# Designing a minibinder against adenylosuccinate synthetase

The target is adenylosuccinate synthetase from a Vibrio bacterium.

Target sequence: GIGSGLPALRPERVIAVAKSFSSSVGTGTLVTAMEEQDNFRESSNEYGATTGRPRDMGYFDAVATRNGVELQAATEIALTKIDCLTGMKDLRICVAYDGEHSENPIWPQTADLQPIYEKMQGWDEDITGCRTFESLPQGAKEYIERIEALMGVPIKMVSVGPEREQMIIRD

Starting binder sequence: EDEEEEDLIISILAPLMQYDDDGDEERLIEDLEEALENSDLEDVELTIDIPNLDDDEFFYIRITFKDKNGEPFPTIRFFIQ

Structure prediction before any mutation:
């Protein structure tokens, strides 16, 4: 290698902070946009922090998120707002675009790209009181573990609510 | 040493979870500084770097921390997806 100061030459922790679902205030439609967004937007309080406008809501996009993980050389993930997915009947992870694994799209255009989803079992249990990974319902563990496998780095932290004690640390 | 890292990470994650693609950088800085002031950590300085604002591909920010000697402390960076 020719670079000095590259992350690989320093013992760094580069933590990707990612929501467990997609949302955006942008003008375009998310590749993973949900057909029915209103109830989920309301229960997750997904409105623009500055503008107050409702966000577009979508399923977790592992293609876009993996691209960010690779671009930033992330070493681990803090996955947030898992509690917002409780009770979702149609929980999915977008694992590819256009029937093949997308390596690094610049910005998916909705007209040209279609999501390939994996369906996830989900869970109905209130998880906001969980304090260990092992105490999570099986459906939540499977969701988190599947994302971890797709990202290629460990999910070391899982948030089940907004409070400090609602951060689950994995080892 | 590891306890200091975990405490720092936990203390600043809440502001990071609230920041998103229409966020106010000045508010983020204020929230992170408040989180650090309320933490058990001492002698930690915050530096925020938002290097790809002109890139339409996705949003992220970088946050680095420095010890009292100006060295990275711990060597942790964050970005928001």
């Amino acid at each position: 290698g020719i670079g000095s100061g590259l992350p690989a030459l320093r013992p760094e922790r580069v933590i990707a902070v990612a929501k467990s679902f997609s949302s955006s205030v942008g003008t375009g439609t998310l590749v993973t946009a949900m057909e029915e967004q209103d109830n989920f937007r309301e229960s997750s309080n997904e409105y623009g922090a500055t503008t107050g406008r409702p966000r577009d809501m979508g399923y977790f996009d592992a293609v876009a998120t993996r691209n960010g993980v690779e671009l930033q050389a992330a070493t681990e993930i803090a996955l947030t707002k898992i509690d917002c997915l409780t009770g979702m009947k149609d929980l999915r992870i977008c694992v590819a675009y256009d029937g093949e694994h997308s390596e690094n799209p610049i910005w998916p255009q909705t007209a040209d790209l279609q999501p390939i989803y994996e369906k996830m079992q989900g869970w109905d249990e209130d998880i906001t009181g969980c304090r260990t990974f092992e105490s999570l319902p099986q459906g939540a563990k499977e969701y988190i573990e599947r994302i971890e496998a797709l990202m290629g780095v460990p999910i070391k932290m899982v948030s089940v609510g907004p409070e400090r004690e609602q951060m689950i640390i994995r080892d | 040493e590891d306890e200091e890292e975990e405490d720092l990470i936990i203390s600043i994650l809440a502001p990071l979870m609230q920041y998103d693609d229409d966020g106010d950088e000045e508010r983020l800085i204020e929230d992170l500084e408040e989180a650090l002031e309320n933490s058990d950590l001492e002698d930690v300085e915050l530096t925020i770097d938002i290097p790809n604002l002109d890139d339409d591909e996705f949003f992220y920010i970088r946050i680095t921390f420095k010890d009292k000697n100006g060295e990275p402390f711990p060597t942790i960076r964050f970005f928001i997806q």

All structures and binding outcomes described here are computed predictions, with no experimental measurement behind them.

1. The first swap is D24→Y, in a binder loop where the aspartate only grazes target T50. The variant is predicted to be a worse binder than the running best, here the starting design, and is set aside. The tyrosine rests against target A49, but binder D21 loses its hydrogen bonds to target S24 and V25, and binder D20 stops packing against target R55. The bulky ring probably disturbs these neighbouring polar contacts.

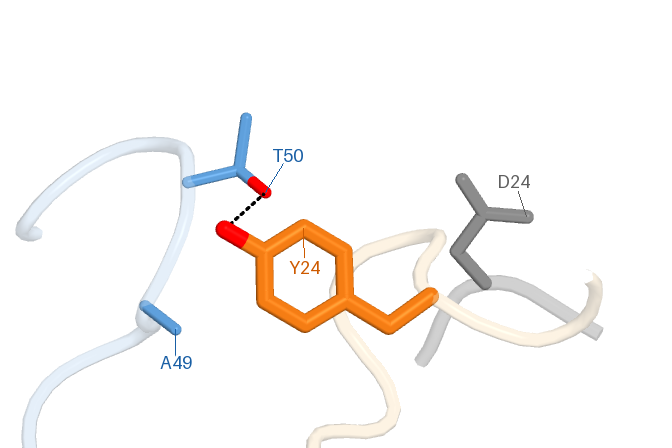
D24→Y beside target A49 and T50, with the old side chain in gray, the new one in orange and target residues in blue. Each close-up shows one of several predicted models, with close polar atoms joined by dashes; a bond that most other predictions lack is treated as absent in the text.

2. R62→S shortens a residue in the binder's second strand that hydrogen-bonds to target Q72. With this swap, the binder is expected to bind about as tightly, and R62 stays. The serine makes no lasting target contact, while the backbone of binder D7 gains a hydrogen bond to target R164. The arginine's bond appears to be dispensable.

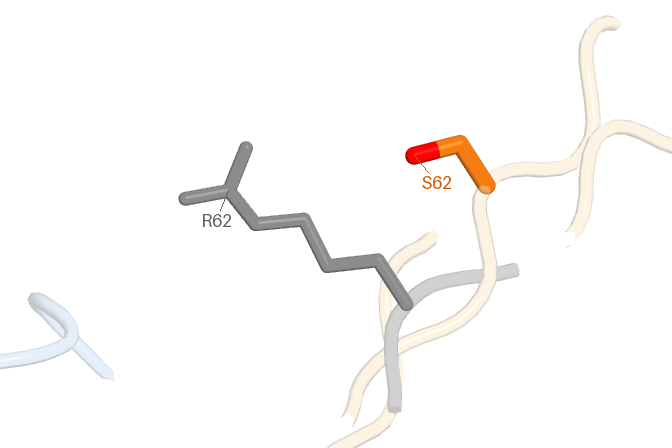
R62→S, with the old binder overlaid on the new pose and no target residue near enough to draw.

3. I76→F + I80→L alters the binder's third strand, where I76 lies against target R13 and I80 brushes target V17. The takeaway is that predicted binding holds steady, and neither swap is kept. F76 just reaches target I15, L80 has no steady partner, and binder L13 gains contact with target V17. Small losses and gains may cancel, although the pair does not reveal what either swap does alone.

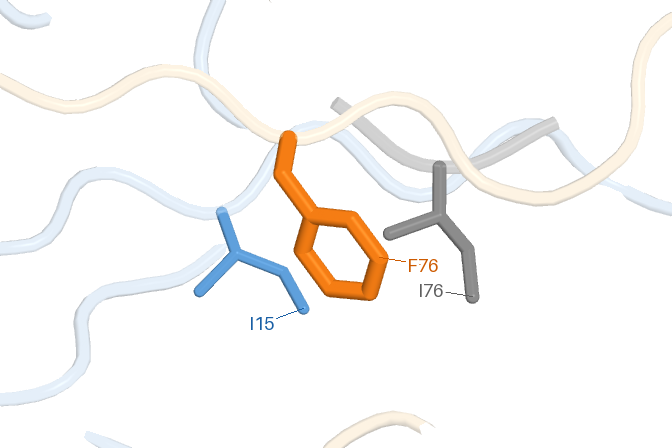
I76→F near target I15, with the old binder overlaid on the new pose.

4. M17→R replaces a methionine in the binder's first helix that leans on target T80. Against the target, this form is predicted to perform better than the running best, and it takes that role. The arginine forms a salt bridge with target D83, hydrogen-bonds to target S159 and the G161 backbone, and lies along target K81, G161 and P162. A long side chain tipped with hydrogen-bond donors probably suits this site because it can engage oxygen atoms that methionine cannot.

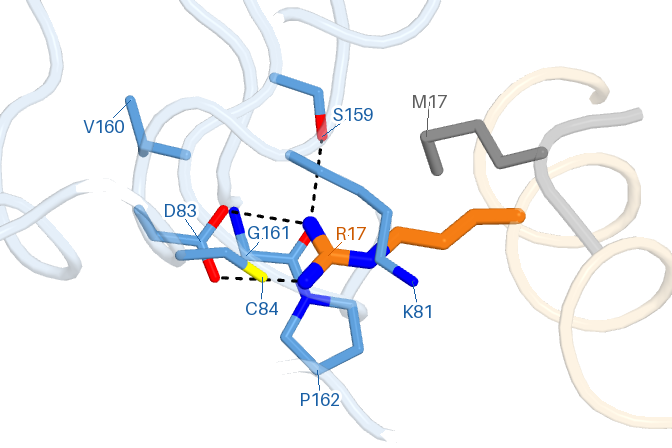
M17→R among target K81, D83, S159, G161 and P162.

5. D56→H + P74→R changes a binder loop aspartate that skims target W107 and P108, and a third-strand proline that touches target R10. The variant is modelled as a better binder than the running best, and both swaps carry forward. H56 has no steady target contact. R74 still touches target R10 and adds a hydrogen bond to the target P11 backbone, despite the positive charges of target R10 and R13 nearby. That bond may help, but neither swap can take the credit alone. Binder R17 loses its bridge to target D83, which suggests that this bridge is not essential.

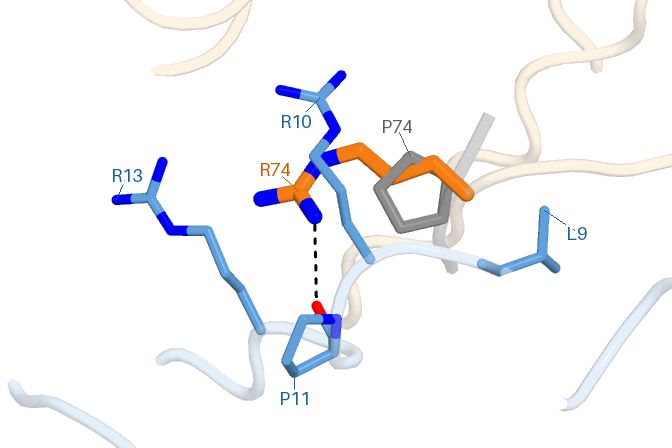
P74→R beside target L9, R10, P11 and R13.

6. F79→A removes a ring from the binder's third strand that nestles among target V14, I15, A16, G68, Q72 and A74. With this swap, the binder is expected to bind less tightly, so F79 stays. Alanine preserves the backbone hydrogen bonds to target I15 and V17, but packs only against target Q72. Strand pairing alone seems unable to replace a side chain that fills the space between the target's strand and helix.

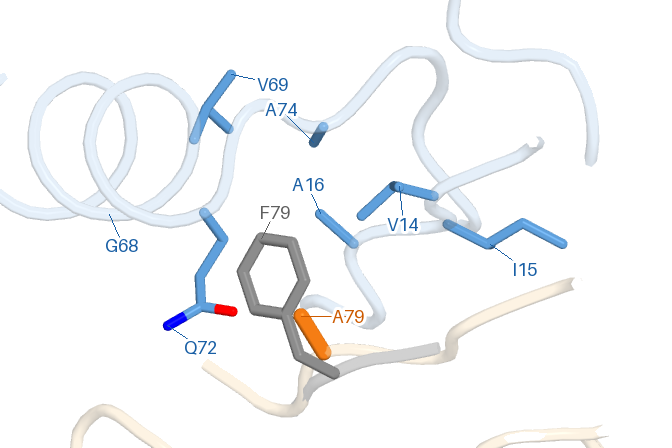
F79→A surrounded by target V14, I15, A16, G68, Q72 and A74.

7. F78→N changes the adjacent binder residue, whose ring sits on target I15. The takeaway is that predicted binding deteriorates sharply, and the swap is dropped. Asparagine still touches target I15, while binder R17 loses contacts with target E163 and M167, and binder F79 loses target G68. These changes hardly explain so large an effect. One possibility is that a small polar amide is a poor substitute for an apolar ring that supports both the interface and the binder's own fold.

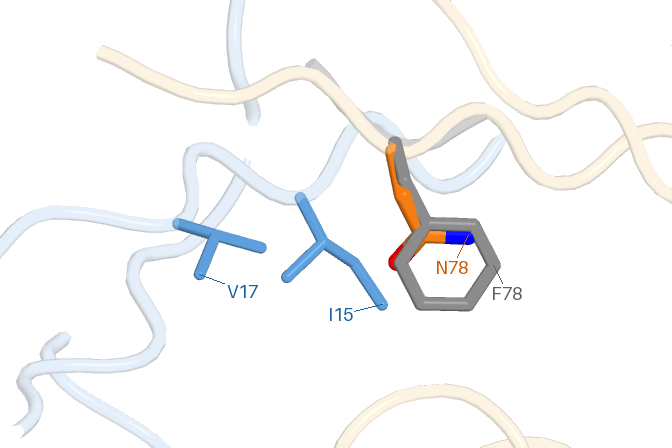
F78→N next to target I15 and V17.

8. R77→M + Q81→L replaces two polar binder residues. In the third strand, R77 touches target V14 and hydrogen-bonds to target Q72; at the chain's end, Q81 touches target A18 and T65 and bonds to the target A64 backbone. Against the target, this form is predicted to perform on a par with the running best, which stays unchanged. M77 meets target P11 and V14, L81 meets target A16, A18 and G68, and both retain their backbone pairing with the target strand. New apolar contacts, perhaps aided by a salt bridge from binder R74 to target E12, may offset the lost hydrogen bonds.

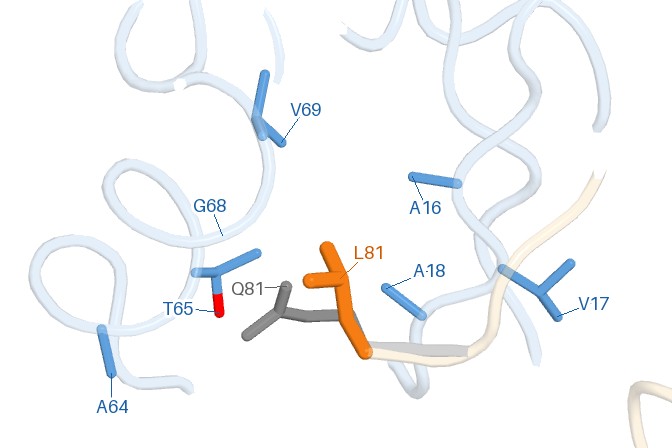
Q81→L near target A16, V17, A18, A64, T65 and G68.

9. F78→Y adds a hydroxyl to the binder ring that rests on target I15. The variant is predicted to be a worse binder than the running best and is not kept. Tyrosine reaches both I15 and V17 of the target, but binder I9 parts from target I15, and binder E5 loses its salt bridge to target R13. Accommodating the hydroxyl may nudge the first helix, at a cost greater than the added contact repays.

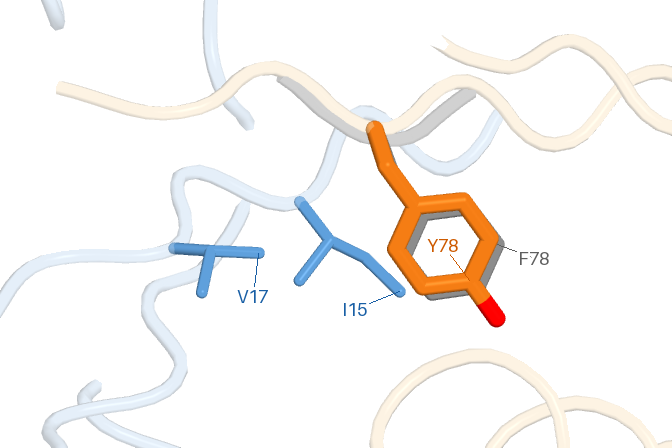
F78→Y next to target I15 and V17.

10. R74→L removes the third-strand arginine that touches target R10 and bonds to the target P11 backbone, close to like charges. With this swap, the binder is expected to bind less tightly, and R74 remains. Leucine settles against target R13 and I15, the binder's pose shifts, and binder R17 trades target T80, S159 and P162 contacts for ones with target K81, D83 and G161. The arginine at 74 probably helps to position the binder, which would outweigh any charge repulsion.

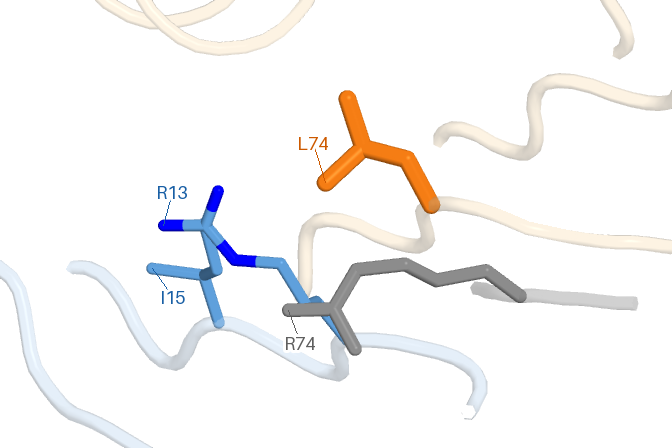
R74→L beside target R13 and I15, with the old binder overlaid on the new pose.

11. F79→L puts a branched aliphatic side chain where the binder's ring spans target V14, I15, A16, G68, Q72 and A74. The takeaway is that computed binding deteriorates, so F79 is retained. Leucine keeps the backbone pairing but packs only against target V14 and Q72, and binder Q81 loses its backbone bond to target V17. As with alanine, the likely problem is an underfilled site, which hydrophobic character alone does not remedy.

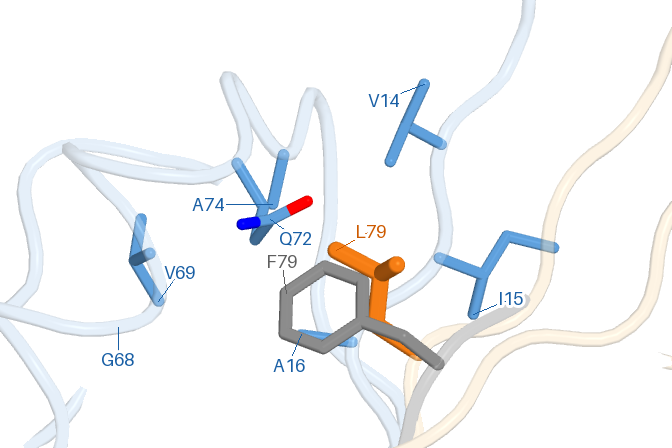
F79→L surrounded by target V14, I15, A16, G68, Q72 and A74.

12. E6→Q neutralizes a glutamate in the binder's first helix that, in the running best, makes only glancing contact with target I169. Against the target, this form is predicted to perform about as well as the running best, and E6 stays. Glutamine sits more fully against target I169, with no other change in contacts. The charge at this position seems to matter little.

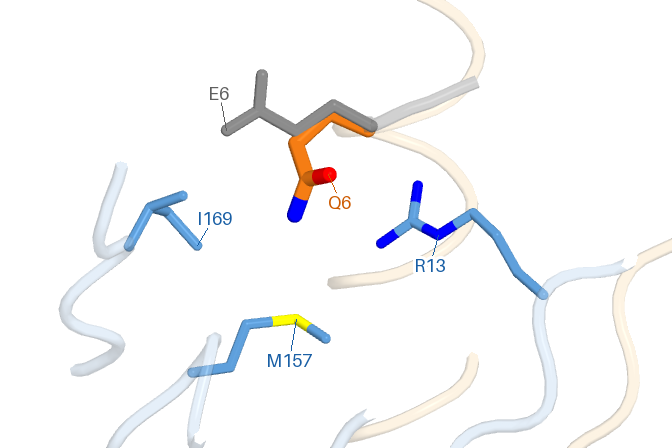
E6→Q near target R13, M157 and I169.

13. R77→K + F78→W changes neighbours in the binder's third strand. R77 touches target V14 and hydrogen-bonds to target Q72, while F78 lies on target I15. The variant is modelled as a worse binder than the running best, and both swaps are discarded. Lysine keeps the backbone pairing and the V14 contact but loses the bonds to Q72. Tryptophan still meets target I15, whereas binder I9 no longer does. Crowding by the larger ring would echo the tyrosine result, though the lysine may share the blame.

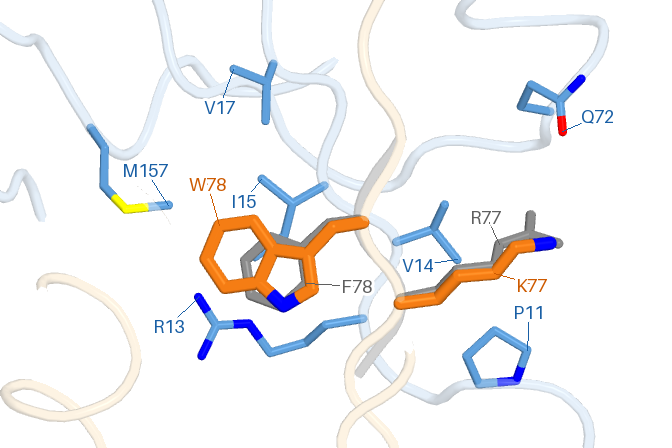
R77→K + F78→W with target R13, V14, I15, V17 and Q72.

14. A14→K lengthens a residue in the binder's first helix that has no steady contact with the target. With this swap, the binder is expected to bind more tightly, and the variant becomes the running best. The lysine forms a salt bridge with target E163, although binder R17 gives up contacts with target E163 and M167, and binder L13 with target M157. The gain most likely comes from reaching an acidic side chain that alanine leaves unused.

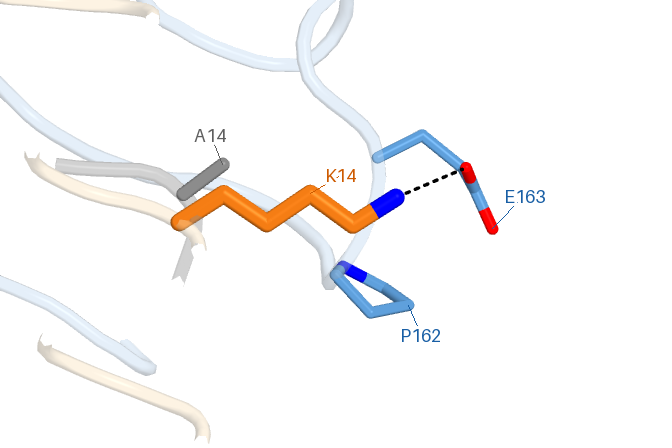
A14→K beside target P162 and E163.

15. I76→F, now on its own, enlarges the binder's third-strand isoleucine that lies against target R13. The takeaway is that predicted binding deteriorates greatly, so I76 stays. The ring still touches target R13, but farther away binder D21 loses its bonds to target R55 while binder D20 gains a salt bridge to it. The contacts do not account for the size of the loss. The same swap is tolerated alongside I80→L in variant 3, so its effect appears to depend on the surrounding sequence.

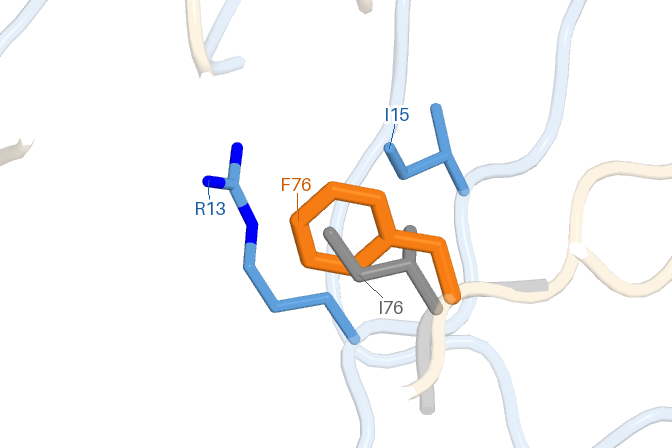
I76→F next to target R13 and I15.

The best design overall is variant 14, which carries A14→K + M17→R + D56→H + P74→R. It is predicted to bind far better than the starting design, and its interface is modelled with confidence.

Final binder sequence: EDEEEEDLIISILKPLRQYDDDGDEERLIEDLEEALENSDLEDVELTIDIPNLDDHEFFYIRITFKDKNGEPFRTIRFFIQ

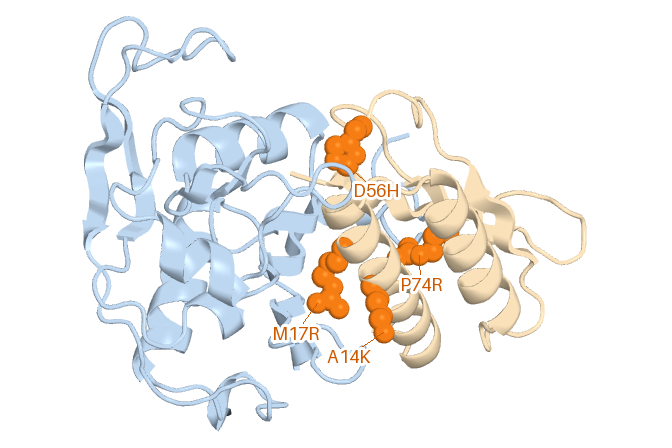
The final complex, with the target in pale blue, the binder in pale orange and the side chains that differ from the start as orange spheres.

For this target, the predictions favor a binder strand that pairs backbone to backbone with target R13, I15 and V17, here through binder positions 77, 79 and 81. Phenylalanine is the preferred residue of those tried at 79, where it fits between the target's strand and helix, and at 78, over target I15. Arginine does better than leucine at 74, where it bonds to the target P11 backbone. The side chains at 77 and 81 are more forgiving, accepting methionine and leucine together.

Along the binder's first helix, the favored design places apolar I9, I10 and L13 against a patch that includes target I15, V17, M157, M167 and I169. Its acidic residues pair with target R10, R13, K19, R55 and R164, though these apolar and acidic contacts are largely untested by swaps. The clearest predicted gains come from long basic side chains, with lysine at 14 facing target E163 and arginine at 17 facing target S159 and G161.

The predictions disfavor smaller side chains at binder position 79, polar and possibly larger ones at 78, tyrosine at 24 and, in the final sequence, phenylalanine at 76. The swaps tried at 6 and 62 make little difference, and the separate contribution of H56 remains unknown.